# Editing a minibinder against a RimJ/RimL family acetyltransferase

The target is a RimJ/RimL family protein N-acetyltransferase from Bacteroidota.

Target sequence: MNPPKRLVYLKPSKEDFDRFYEIHSDPETNLFNPNGAMNEAKAEQSYATLLDHWDKYSFGTWCISEKANPAYVIGFGGLDHRPYGTELKLNLGYRFDKKFWGKGYATELANHVIDHGFSELGKKEIFAIVRPNHLASIKVLEKCNMKLIDELNDVPNKKNSLIYQIHKAAYIIEKQ

Starting binder: SQASMNELRRLIAKSDDADALIAALKKTDAYQALMADYIRKNGGNEESFIEFLRFYYDWFKLNYGPDAEDLYQ

Predicted complex (target, then binder):
Amino acid sequence: MNPPKRLVYLKPSKEDFDRFYEIHSDPETNLFNPNGAMNEAKAEQSYATLLDHWDKYSFGTWCISEKANPAYVIGFGGLDHRPYGTELKLNLGYRFDKKFWGKGYATELANHVIDHGFSELGKKEIFAIVRPNHLASIKVLEKCNMKLIDELNDVPNKKNSLIYQIHKAAYIIEKQ
Amino acid sequence: SQASMNELRRLIAKSDDADALIAALKKTDAYQALMADYIRKNGGNEESFIEFLRFYYDWFKLNYGPDAEDLYQ
Repeated sequence: MNPPKRLVYLKPSKEDFDRFYEIHSDPETNLFNPNGAMNEAKAEQSYATLLDHWDKYSFGTWCISEKANPAYVIGFGGLDHRPYGTELKLNLGYRFDKKFWGKGYATELANHVIDHGFSELGKKEIFAIVRPNHLASIKVLEKCNMKLIDELNDVPNKKNSLIYQIHKAAYIIEKQ
Repeated sequence: SQASMNELRRLIAKSDDADALIAALKKTDAYQALMADYIRKNGGNEESFIEFLRFYYDWFKLNYGPDAEDLYQ
């Protein structure tokens, strides 16, 4: 039996910036982000980039709420174009308010976004990049049947980040 | 190569804008190495590589803060 769907996904607007900033400025929520928590200026620039991605590509990072409380944004997540070294890749990313951790929401989001990317956007592969000490995020990627395929030296003087991938062909085979 | 990527990131940290970055990078062996790698992986030409560098500059500054040199500590 499939678990019940608990999340709703909304295209972000300028009115969602305050929750974006609150979530991304919290040091605990950003413990594994090499840059740490965002100050307001960086959050404004990051949010503008998030909105521009939607304008340019008609897909991007969603505002995420619980179905039971849809007016309250609890996280941000989706697909965006991102450099992995000199190569642009379609990247899966997410960040949830710490009050909503431990509910399986990251896995639910990731599965939804992968399915949307392959089934509706016609994409052929999806990548994710994760710090090797972020064990919870690694488990999410593994639960979504993403595979470790490579490493990237993207954080100076630290261990390499891990690159995970899922290919549409493998996704279709597993659904059969 | 990693050495070429490290040089790029170092120059981004010291550059006020993407044009300054591109000018500085062109003075190093890293420019040709990164361009060759970009074209091998993505296709395109020098013009598309320059557009990638502008995108990468903005992305890196945003994701690694206003002084990216501190990220190499």

Every structure and outcome here comes from a prediction model, and none was measured in a lab.

## 1. Y38L and K41E

This pair is predicted to diminish binding sharply. In the starting design, our first template, Tyr38 and Lys41 of helix 3 only graze the target's Thr86, with the lysine also near its Glu87. The variant has no reliable placement. A new negative charge beside that glutamate may be repelled, though losing the tyrosine ring could matter too.

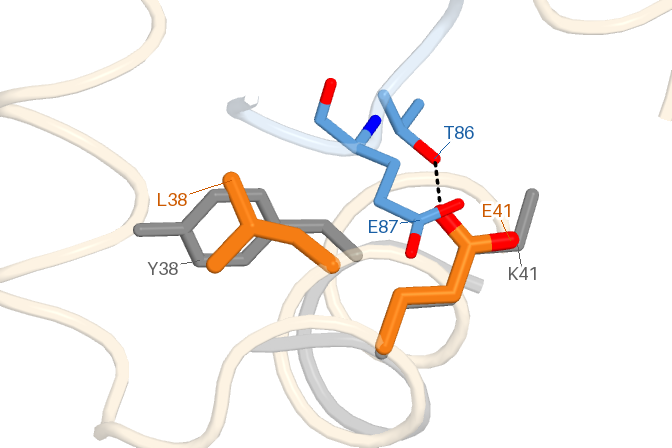
K41E and Y38L near the target's Thr86 and Glu87, with old side chains gray, new ones orange and target residues blue. Throughout, dashed lines are the polar contacts of just the one model drawn; the text counts only contacts that most of the models share.

## 2. F55K and Q73M

With F55K and Q73M, the binder is far less likely to bind, by the model, which cannot settle on a pose. Phe55 in helix 4 rests against the target's Pro83 and Leu88, while the terminal Gln73 has no lasting contact. Putting a charge on that nonpolar patch is the likelier culprit.

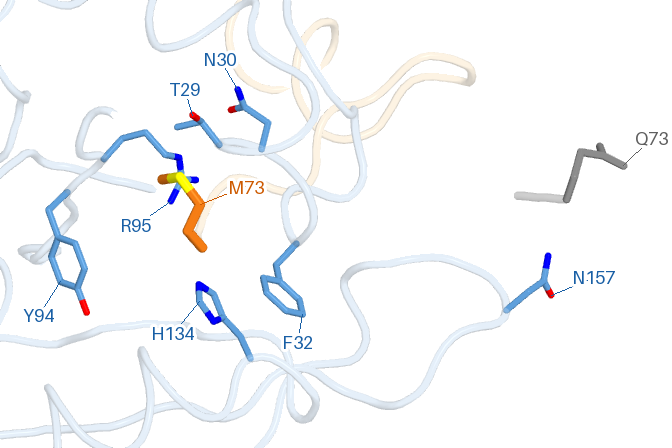
Q73M laid onto the template's pose, with target residues including Phe32, Tyr94 and Arg95.

## 3. L71F

L71F is predicted to leave binding about the same, so the template stays. Leu71 in helix 5 leans on the target's Pro156, whereas the phenylalanine finds no consistent partner. That contact seems dispensable.

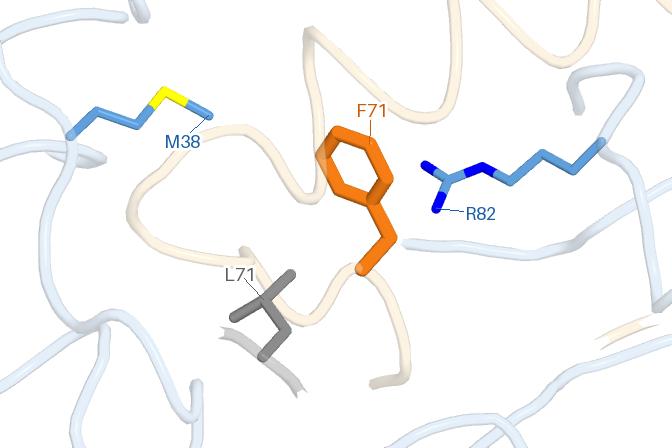
L71F with the old binder laid onto the new pose, alongside the target's Met38 and Arg82.

## 4. L62A and N63E

These helix 4 edits are predicted to stabilize the complex, and both enter the template. Leu62 lay against the target's Gln45, Ser46 and Thr49, with a backbone hydrogen bond to its Lys42; alanine keeps only the Thr49 contact. Glu63 retains the asparagine's backbone hydrogen bonds to the target's Asn35 and Lys42 and adds a salt bridge to its Arg82.

The pose shifts, and the binder's Phe55 reaches the target's His81. The charge pair is an appealing explanation, but the smaller side chain may also let the helix settle differently.

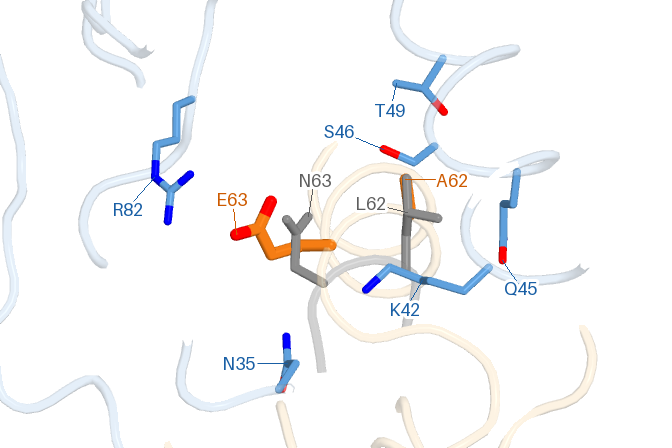
L62A and N63E among the target's Asn35, Lys42, Gln45, Ser46, Thr49 and Arg82.

## 5. Q2G, Y38H, F52W and E63S

This combination is expected to hurt badly, and no dependable pose emerges. In the template, Gln2 of helix 1 hydrogen-bonds to the backbone of the target's Asn153, Tyr38 lies against its Thr86, and Phe52 of helix 4 nestles among its Pro83, Thr86 and Leu88. Tryptophan may be too big for that spot, and serine cannot make Glu63's salt bridge. Any of the edits could contribute.

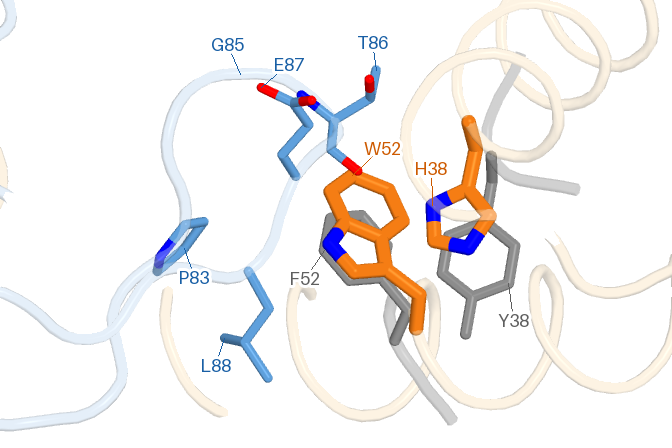
F52W and Y38H beside the target's Pro83, Thr86, Glu87 and Leu88.

## 6. M5T, D37G, A62L and Y72K

Together these are predicted to destabilize the complex severely, leaving the binder without a convincing position. They alter residues spread across the interface: Met5 on the target's Gly85, Asp37 hydrogen-bonded to its Thr86, Ala62 on its Thr49 and Tyr72 on its Pro156. Glycine also tends to weaken a helix. The starting design docks with leucine at 62, so that reversion seems unlikely to be the whole explanation.

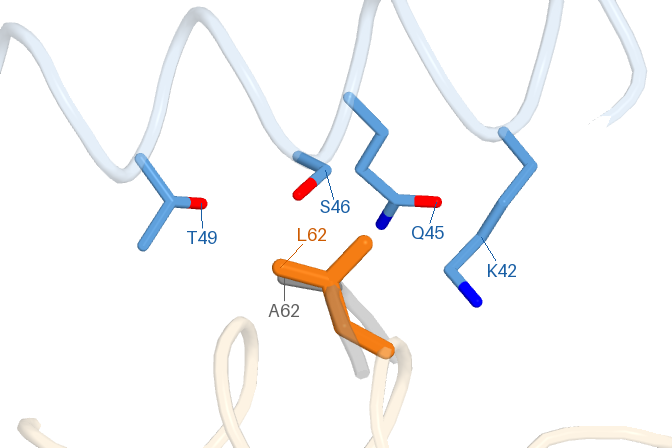
A62L laid onto the template's pose, near the target's Lys42, Gln45, Ser46 and Thr49.

## 7. W59D

On its own, W59D makes the design much less likely to bind, by the model. Trp59 in helix 4 covers the target's Arg82 and Pro83, and with aspartate there is no trustworthy pose. An acid near an arginine might sound attractive, but this site apparently needs the broad ring, which can lie against both proline and the long arginine side chain.

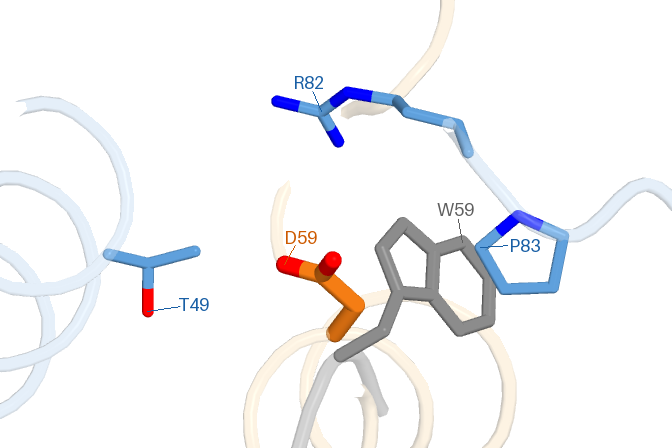
W59D with the target's Thr49, Arg82 and Pro83.

## 8. Y72F

Y72F is predicted to boost binding and joins the template. Both rings sit against the target's Pro156 from helix 5, so the contacts do not explain the gain. Perhaps the hydroxyl was costly to shield from water in this spot.

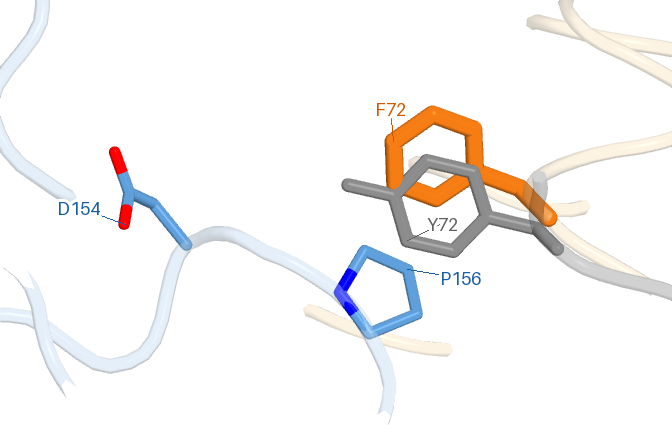
Y72F next to the target's Asp154 and Pro156.

## 9. A62F and E63R

A large drop in binding is predicted for this pair. Phe62 meets the target's Gln45 instead of its Thr49. Arg63 keeps the backbone hydrogen bond to the target's Asn35, loses the one to its Lys42, and forms a salt bridge with its Asp154 in place of Arg82. The pose moves, and the binder's Tyr64 no longer rests on the target's Asn35.

A new salt bridge is thus no guarantee of improvement. Extra bulk, reversed charge or both may push helix 4 out of its preferred seat.

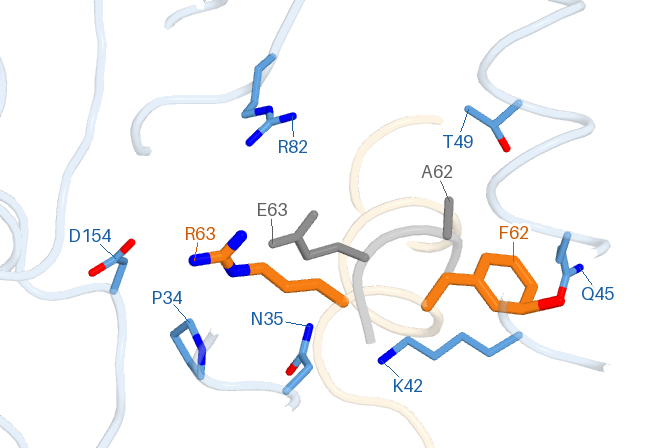
E63R and A62F with target residues including Asn35, Lys42, Gln45, Arg82 and Asp154.

## 10. R9Q, F52V, F55Y and L71F

This set is expected to hurt greatly, and the model finds no firm docking. The binder's Arg9 and Leu71 make only glancing contacts in the template, and L71F was neutral earlier. Suspicion therefore falls on the phenylalanines that share the target's Leu88: valine at 52 would cover less surface, and tyrosine at 55 adds a polar group.

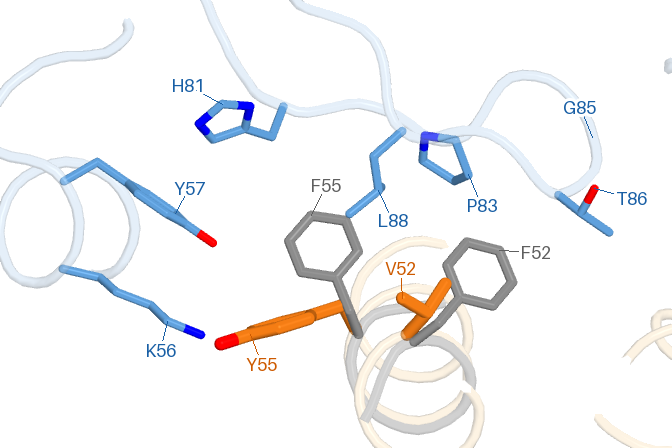
F55Y and F52V laid onto the template's pose, near target residues including His81, Pro83, Thr86 and Leu88.

## 11. D37T and L71I

The variant with D37T and L71I is less likely to bind, by the model. Asp37's hydrogen bond to the target's Thr86 dwindles to a faint touch with threonine, while Ile71 sits more firmly on the target's Pro156 than leucine did. The lost bond may outweigh that gain, and both new residues are β-branched, which helices tend to dislike.

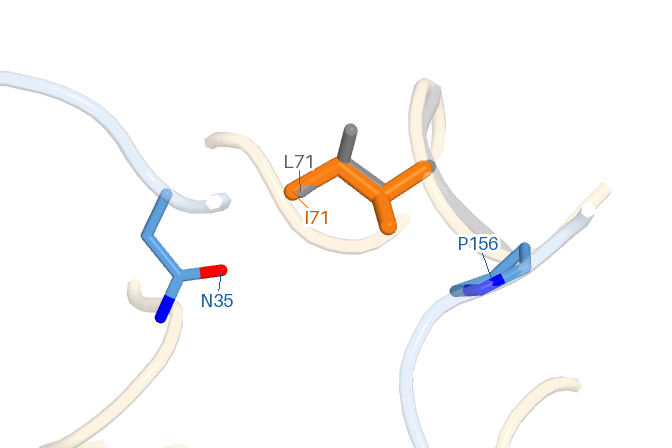
L71I near the target's Asn35 and Pro156.

## 12. Y38T and K61P

These edits are predicted to destabilize the complex. Before and after, binder position 38 just brushes the target's Thr86, and position 61 its Gln45. The changes show up elsewhere: the binder's Phe55 gains the target's Pro83 and Ala62 gains a backbone hydrogen bond to its Ser46, but Gln2 and Met5 lose hold of the target's Asn153 and Gly85. Proline may distort helix 4 enough to displace helix 1.

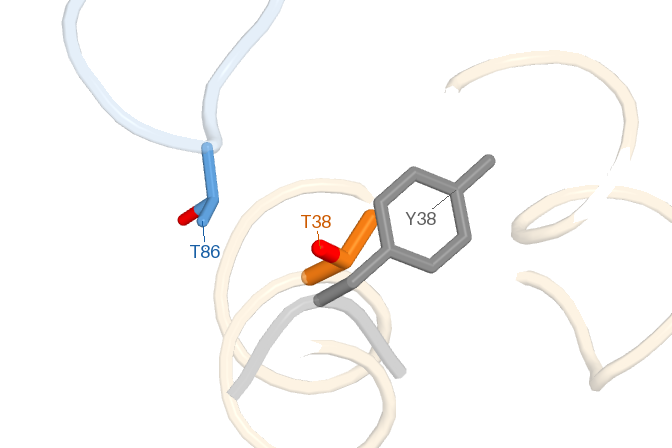
Y38T beside the target's Thr86.

## 13. R9T, F55K, G65Y and F72L

Predicted binding is greatly diminished by this group, with no credible pose. Lysine again replaces Phe55, here taking a ring away from the target's His81 and Leu88, and leucine removes the ring on its Pro156. The binder's Arg9 and Gly65 have only marginal contacts, though its loop may rely on glycine's flexibility. Both F55K variants fare very poorly, which is suggestive, but neither isolates that edit.

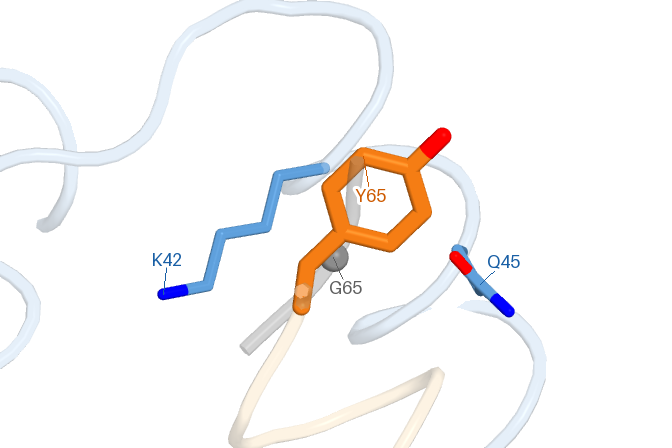
G65Y laid onto the template's pose, near the target's Lys42 and Gln45.

## 14. F60Y

F60Y is expected to hurt. Neither ring at this helix 4 position has a steady target contact, and the binder's Phe55 even gains the target's Pro83, so the interface offers no explanation. The hydroxyl might disturb the binder's own packing.

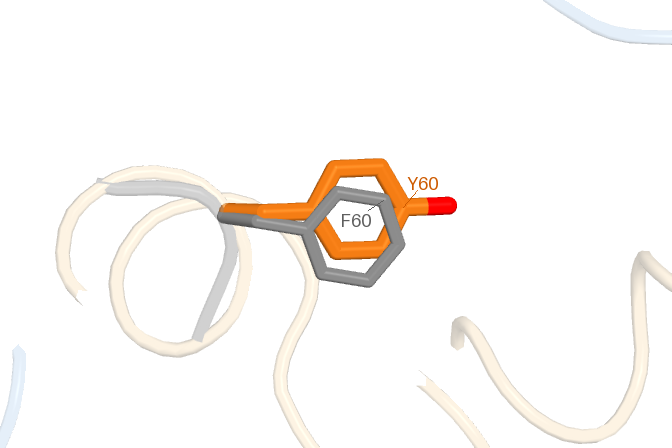
F60Y, with no target residue close enough to draw.

## 15. I12S

I12S is predicted to boost binding and is carried forward. Neither residue at this helix 1 position engages the target, but the binder's Phe55 picks up the target's Pro83, and its Pro66 now meets the target's Lys42. The effect is presumably indirect. The same Phe55 contact appeared in poorer variants, so it cannot be sufficient alone.

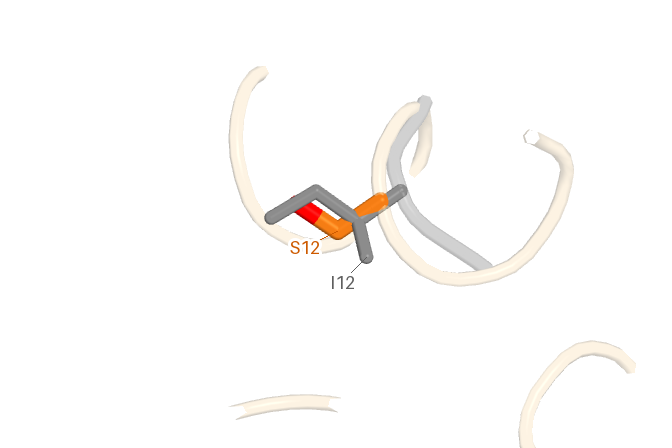
I12S, with no target residue near enough to show.

## 16. Q2N, D17S, D29P and Y57F

This combination is expected to help and becomes the template. Asn2 stays against the target's Asn153 but lacks the glutamine's hydrogen bond to its backbone. The other edited positions have no persistent target contact, before or after. The contacts do not account for the gain, which may come from the binder's fold or reduced negative charge.

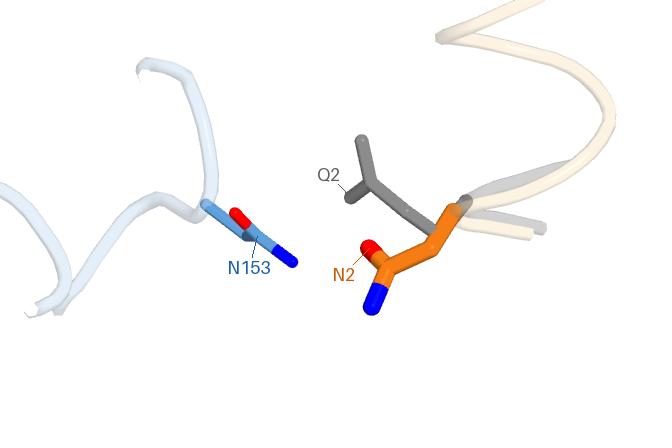
Q2N beside the target's Asn153.

## The final design and what the target wants

The best design overall is variant 16, carrying Q2N, I12S, D17S, D29P, Y57F, L62A, N63E and Y72F. It has a confidently modelled interface and is far more likely to bind than the start, by the model.

Final binder: SNASMNELRRLSAKSDSADALIAALKKTPAYQALMADYIRKNGGNEESFIEFLRFYFDWFKAEYGPDAEDLFQ

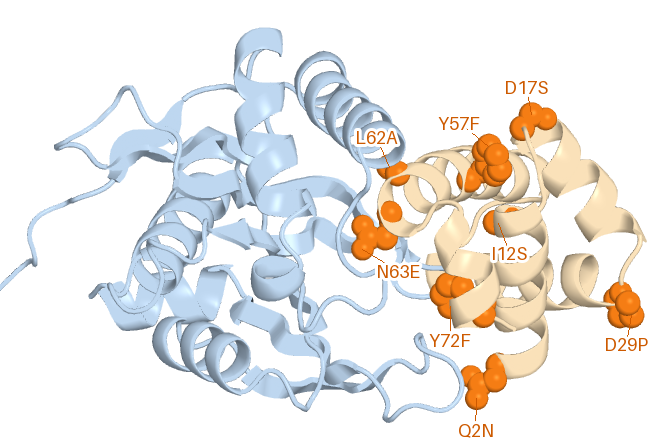
The final complex, with the target pale blue, the binder pale orange and side chains that differ from the start as orange spheres.

The predictions favor an aromatic face on helix 4, with the binder's Phe52, Phe55, Tyr56 and Trp59 gathered around the target's Pro83 and reaching its His81, Arg82 and Leu88. Single edits give the clearest support to Trp59, and to phenylalanine over tyrosine at binder position 72, against the target's Pro156. As a pair, a small residue at 62 and an acid at 63 are favored, facing the target's Thr49 and Arg82.

Around that center, the binder's Asp37 and Asn42 hydrogen-bond to the target's Thr86, Tyr64 rests on its Asn35, and helix 1 holds its Gly85 and Asn153. Binder position 71 looks more forgiving.

The predictions disfavor charges in place of the contacting rings and tyrosine at binder position 60. Combined edits also caution against resizing Phe52, pairing bulk at 62 with a positive charge at 63, placing an acid near the target's Glu87, and putting proline inside helix 4.